Interviewer: A methionine sits beside a proline in a surface loop of our target, a putative 3-methyladenine DNA glycosylase from the TACK group of archaea.

The target reads: MERLLSKRFFERDPAVVAEELLGKVIIRNLEGSILKGMIVETEAYYGAEDPASRARRGKLPHNRLMWEDPGTVFVYVVHGNNLFNVVTMPRGIPSAVLIRAVRPLEGIDTMMRNRKVKDLRNLANGPGKLCEALGITRDLNGLKVYDPKSPLRIVDSGITGLEVARSHRIGVREDLETPLRFYVRGSEFVCRNTPSRHKSLL

The starting minibinder, 73 residues long, reads: SERVRELEERLARLKEKFRDYSRHSRQRYEDLEAAGSSRRALRQHLRVAEATVRQFENVIEEVTRELEEARRQ

In silico complex, binder last:
């Protein structure tokens, strides 16, 4: 039932990947515990000419993973929050998709312990929250989400029929006219507020 | 050699993805235009697309140089 997304899935325009990631499932093996969340909210980031992209000024030590192979895990920290990105496009072309929210599916007790909350809807309804719930940190940088041996993977579990909504990206100083935030319309697990500490990230 | 073969495969894949990107980007522009997107949105799409094209061209040129060097060895 669960099928790993291929490297080729990620070797495409970040907007296409961001939209198609909705309904896909993150699988996290955290010290032997299996945690799963269905992706319900994403944002696409380009390189140059994208004012919200961390890659807009070129390759620097903190953003260099954006130029790596598609499917590479790129976690960046903003004000103490881990922000989980997946690199897109062929190696050498900087772009990424930020995972902003997931619907918890499996390992919920562990997520509640990690988050120190009991409300299912508040476990992973934000980019920092989902990373805390799933134990995603910079230690995972460079892993490939399509590698069957990776402790952080993304799979297709056959979920279909989701209605996609679009908006401008949240928490960016300057945005493009085209809406590059994608989310499952009506989902209770989508981020409810613009995080005050969320900045342009890539 | 193994390095030459690896570079040839990388270059062929890059060119394939560049063609795919160009087709997709043109189609997206046409879709945005048909949907009545503003001139500013269309112009921004083109700027992002042009920057991405330049990145593809730069990487392809770099890999081409590496391949030529590897073949001389």

How do they meet?

Designer: That methionine is the target's Met89, and the binder lays two helices across its loop and neighboring ones, including an acidic stretch around Glu177. The structures and every verdict on binding here come from computation, not measurement.

Interviewer: The first round is R47L, in the binder's second helix. What happens?

Designer: It scores level with the start, which remains the working design. Leucine rests against the target's Glu49 as arginine does, so the positive charge seems dispensable here.

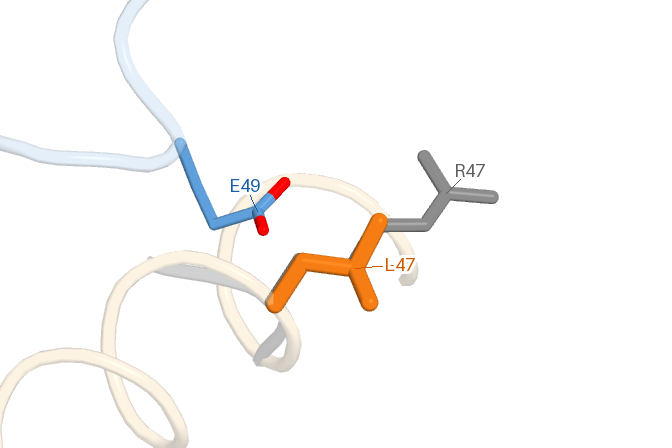
R47L beside Glu49, with the old side chain gray, the new one orange and target residues blue. Dashes in these pictures mark polar contacts in a single prediction; the description keeps to bonds found in a majority of the models.

Interviewer: What about Y21G in the first helix with V59A in the second?

Designer: The pair is predicted to destabilize the complex. Glycine gives up tyrosine's contact with the target's Met89, and alanine only grazes Arg91 and Ile93 where valine lay against Gly92. The binder's Arg10 also loses its hold on Arg91. Both substitutions remove bulk, and their effects can't be separated.

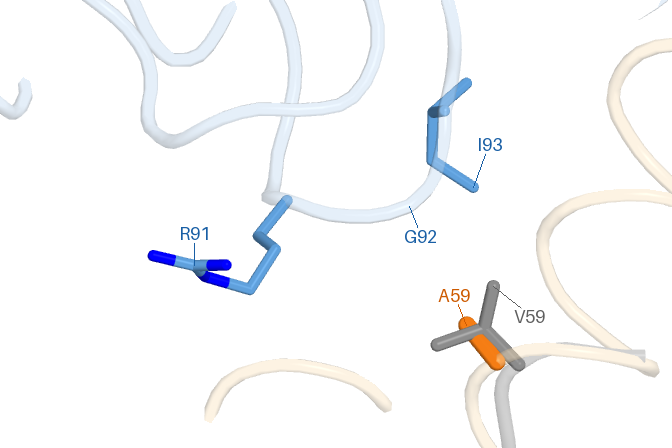
V59A with the target's Arg91, Gly92 and Ile93.

Interviewer: Next come K15H in the first helix and A41Y in the second.

Designer: Together they score above the start and become the working design. Position 15 has no lasting target contact either way, while tyrosine lies against the target's Glu177, which alanine hardly reaches. The binder's Arg28, Leu32 and Val48 gain packing along that loop, although Arg40 loses its salt bridge to Glu177. The ring is the likelier contributor, but this round doesn't isolate it.

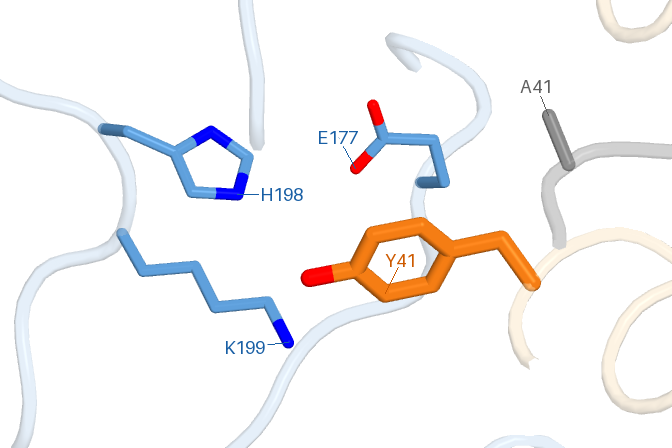
A41Y with the target's Glu177, His198 and Lys199.

Interviewer: And Q55W with F56L, both in the second helix?

Designer: That scores far below the working design, with no reliable placement on the target. Beforehand, the binder's Gln55 touches the target's Pro94, and Phe56 covers Met89, Pro90 and Ile93. Tryptophan may crowd the loop, leucine may underfill it, or both.

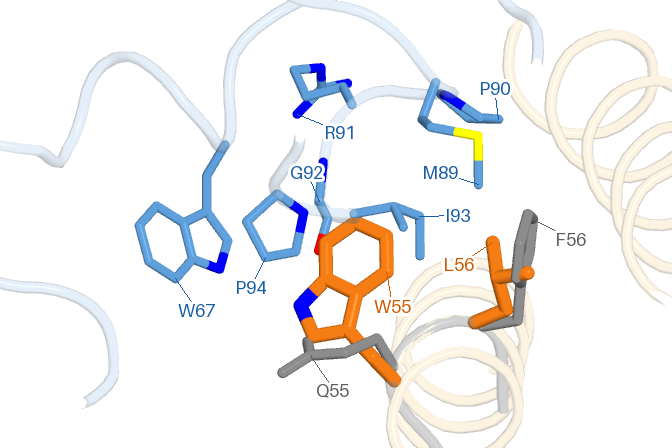
Q55W and F56L laid onto the earlier pose, near the target's Trp67 and Met89 through Pro94.

Interviewer: How does R13H fare, in the first helix?

Designer: Predicted stability is about unchanged, so arginine stays. It forms a salt bridge with the target's Glu11 but sits near the like-charged Arg8. Histidine keeps the Glu11 packing and offers a hydrogen bond without that repulsion, perhaps an even trade. Other contacts shift in both directions.

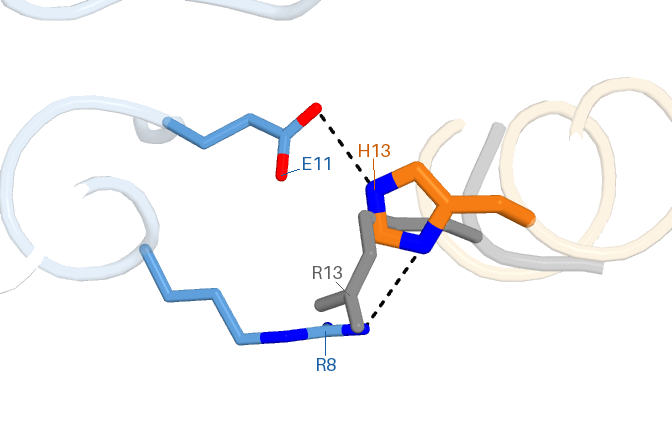
R13H with the target's Arg8 and Glu11.

Interviewer: And R13Q at the same position?

Designer: Glutamine is predicted to destabilize the complex greatly. It makes no consistent target contact, and the binder's His24, Arg28 and Leu32 lose packing too. Alongside histidine, this suggests that engaging the target's Glu11 matters more than carrying a charge.

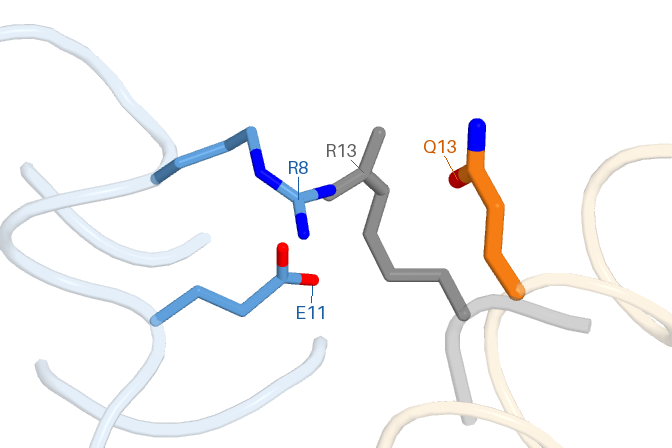
R13Q with the target's Arg8 and Glu11.

Interviewer: What does Q44L do in the second helix?

Designer: It is predicted to stabilize the complex, and joins the working design. Glutamine packs against the target's Leu176; leucine keeps that and reaches Pro51 as well. A nonpolar side chain plausibly suits those two hydrocarbon neighbors better than an amide. The binder's Lys17 also gains a hydrogen bond to the backbone of Glu11, and Val48 now touches Asp50.

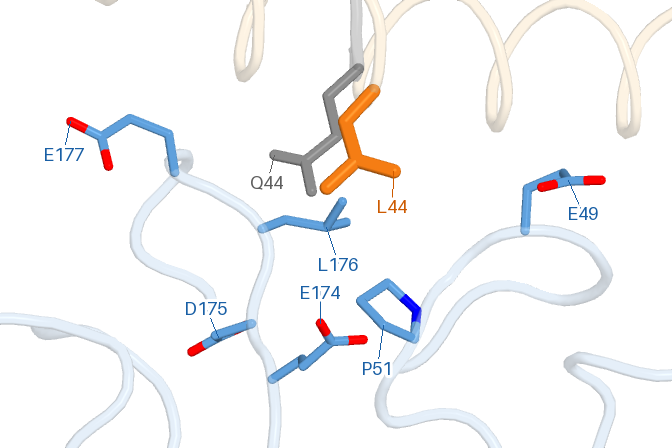
Q44L with the target's Glu49, Pro51 and Glu174 through Glu177.

Interviewer: One turn along, what about V48M?

Designer: The variant scores far below the working design. Both side chains touch the target's Tyr46, Glu49, Asp50 and Leu176, so the local contacts don't explain it. The longer methionine may prop the first helix away, since the binder's Tyr21 loses Tyr46 and His24 loses Asp13 and Val16.

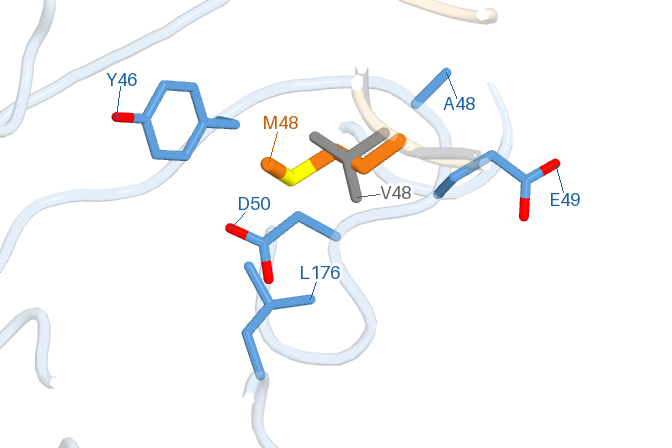
V48M with the target's Tyr46, Ala48, Glu49, Asp50 and Leu176.

Interviewer: Then S22I and D31N, in the first helix?

Designer: The score barely moves, and neither is kept. These positions make no steady contact with the target before or after, which probably explains the indifference.

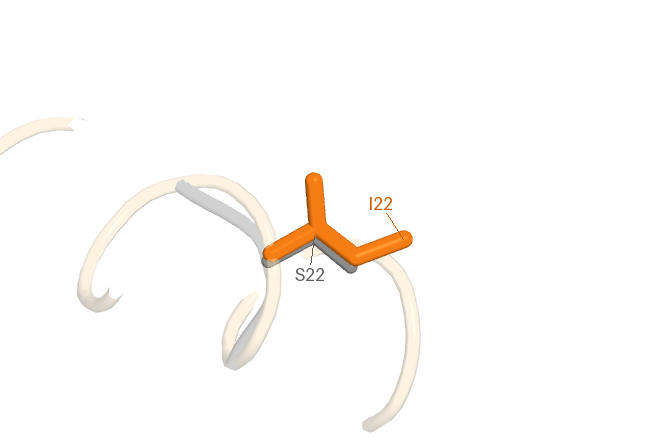
S22I, with no target residue close enough to draw.

Interviewer: How about Y21F, in that same helix?

Designer: It scores on a par with the working design, which keeps tyrosine. Either ring lies against the target's Tyr46 and Met89, so the hydroxyl appears to add little.

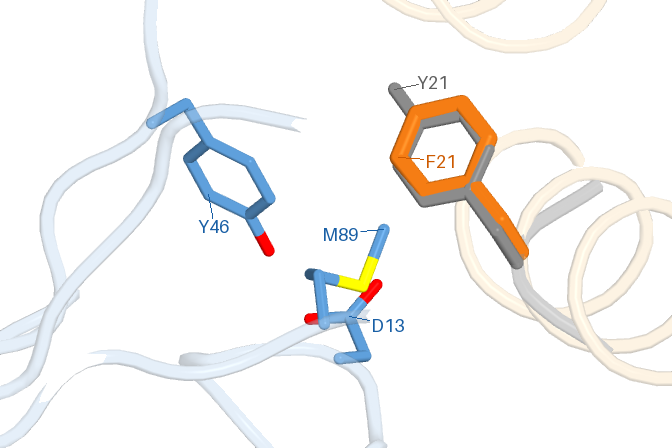
Y21F with the target's Asp13, Tyr46 and Met89.

Interviewer: And L32Y, further along it?

Designer: A large destabilization is predicted. Leucine rests on the target's Glu177, whereas tyrosine merely brushes Thr178. The binder's Tyr21, Arg28 and Val48 each lose a contact as well, suggesting that the larger ring disturbs how both helices sit.

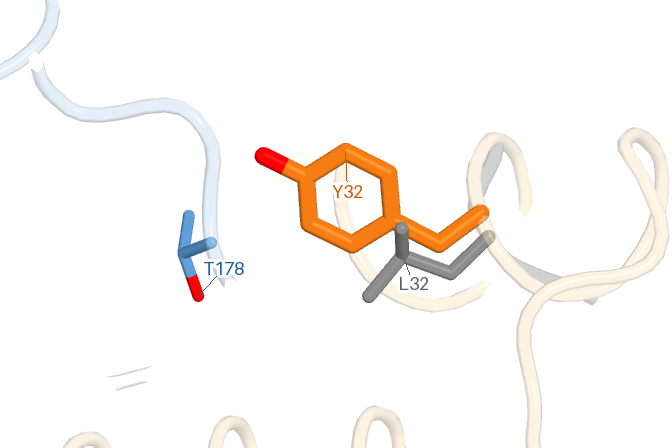
L32Y near the target's Thr178, with the old binder laid onto the new pose.

Interviewer: What comes of E50R, in the second helix?

Designer: It scores much the same and isn't carried forward. The binder's Val59 picks up the target's Ile93, but neither side chain at position 50 engages the target, so the charge reversal probably goes unfelt.

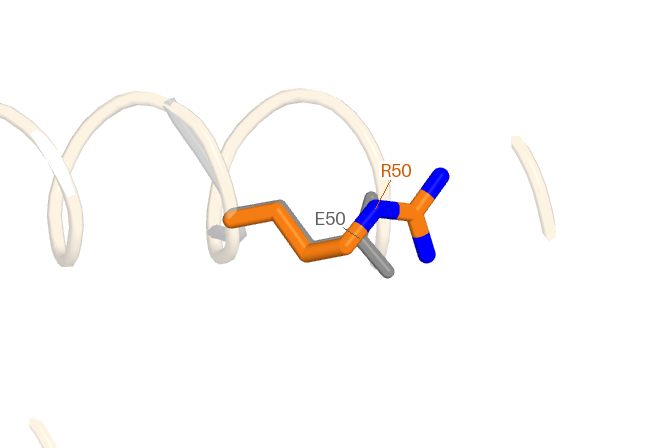
E50R, with no target residue near enough to show.

Interviewer: Back at position 41, what about Y41R?

Designer: Arginine scores below tyrosine. It keeps the packing on the target's Glu177 and even adds a salt bridge, while the binder's His24 loses Asp13. An exposed ion pair competes with water and may be worth less than a broad, rigid ring, though the contacts alone don't settle it.

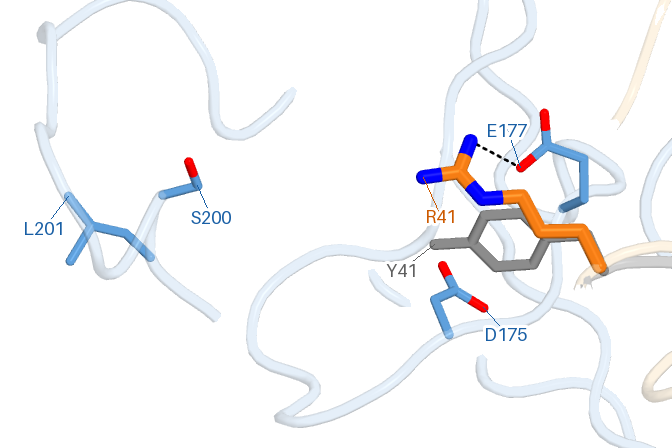
Y41R with the target's Asp175, Glu177, Ser200 and Leu201.

Interviewer: Next, E30R and E33Q in the first helix.

Designer: Predicted stability holds about steady, and the working design stands. Neither position has a regular target partner in either version. The binder's Arg10 loses its hydrogen bond to the backbone of the target's Arg91, and Arg13 its packing on Glu11, at no evident cost.

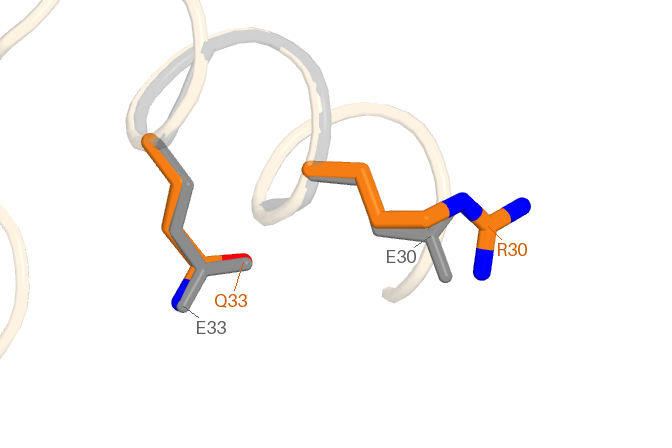
E30R and E33Q, with no target residue close enough to draw.

Interviewer: What does Y21K do?

Designer: It scores far below the working design, and the binder has no dependable pose. Lysine puts a flexible, charged chain where a ring meets the target's Tyr46 and Met89. Since phenylalanine is tolerated, the likely need is a flat, largely nonpolar surface.

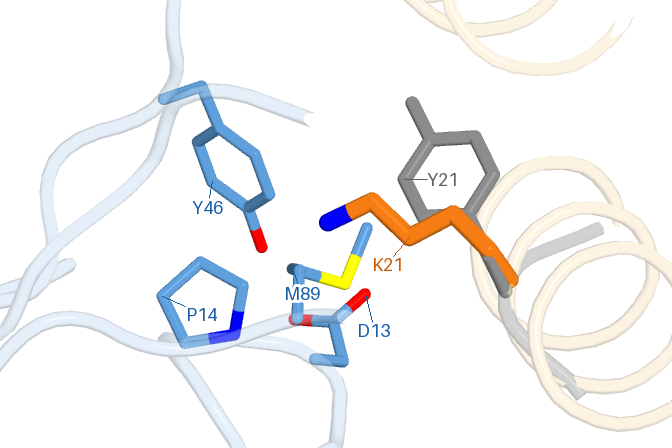
Y21K laid onto the earlier pose, with the target's Asp13, Pro14, Tyr46 and Met89.

Interviewer: And R40H with A51L, in the second helix?

Designer: This pair is predicted to destabilize the complex, and the binder sits differently. Histidine loses arginine's glancing contact with the target's Glu174. Alanine fits against the target's Ala48, whereas leucine ends up on Tyr46 and Leu176. Extra bulk at position 51 could force the shift, but neither substitution appears alone.

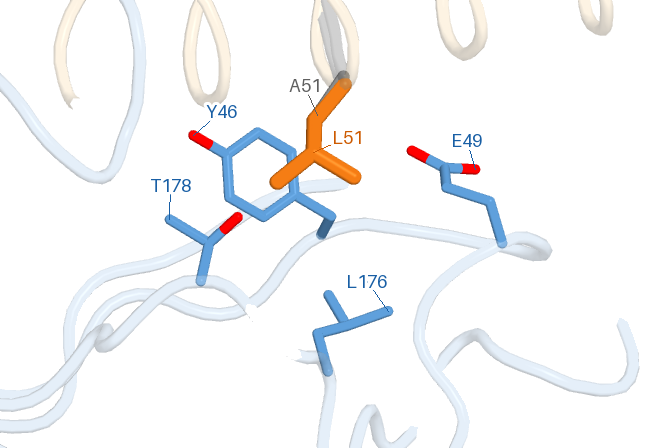
A51L with the target's Tyr46, Glu49, Leu176 and Thr178, the old binder laid onto the new pose.

Interviewer: What about L44M?

Designer: Methionine scores about even with leucine, which stays. It keeps the target's Leu176 and trades Pro51 for Glu174. Either nonpolar chain seems to serve, so Pro51 itself may not be essential.

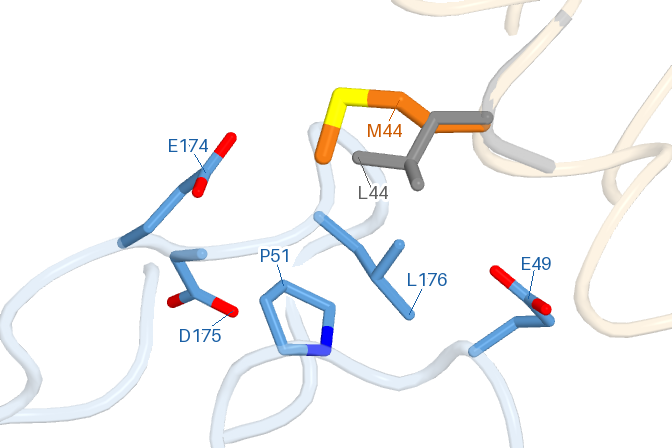
L44M with the target's Glu49, Pro51 and Glu174 through Leu176.

Interviewer: And F56N, in the second helix?

Designer: It is predicted to destabilize the complex severely, leaving no trustworthy pose. A small polar amide presumably can't replace the ring over the target's nonpolar Met89, Pro90 and Ile93. This lone substitution supports Phe56 as an anchor, though it doesn't tell us whether leucine would suffice.

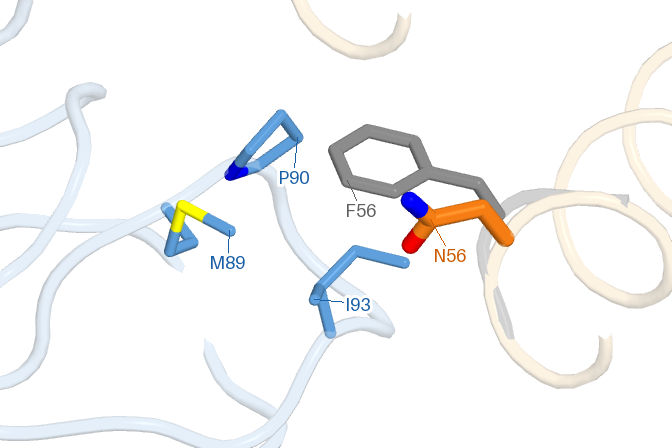
F56N laid onto the earlier pose, with the target's Met89, Pro90 and Ile93.

Interviewer: Which design comes out best overall?

Designer: The one carrying K15H, A41Y and Q44L. It scores far above the start, and its interface is predicted with confidence.

Its sequence is: SERVRELEERLARLHEKFRDYSRHSRQRYEDLEAAGSSRRYLRLHLRVAEATVRQFENVIEEVTRELEEARRQ

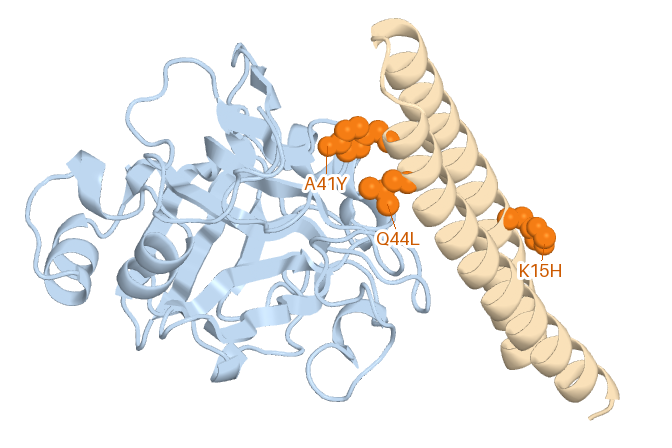
The final complex, target pale blue and binder pale orange, with side chains that differ from the start as orange spheres.

Interviewer: So what does this target want from a binder?

Designer: The predictions favor aromatic rings against the target's Met89: phenylalanine at binder position 56, also covering Pro90 and Ile93, and tyrosine or phenylalanine at 21, also meeting Tyr46. Along the target's acidic loop, they favor packing, with leucine or methionine at 44 against Leu176, and tyrosine at 41 and leucine at 32 against Glu177. Binder position 13 does best with arginine or histidine engaging Glu11, while 48 suits compact valine and 51 probably needs to stay small.

Changes away from the interface make little predicted difference. The things to avoid are polar or charged replacements for the rings, glutamine at 13, and extra bulk at 32 or 48, where a larger side chain appears to cost contacts elsewhere.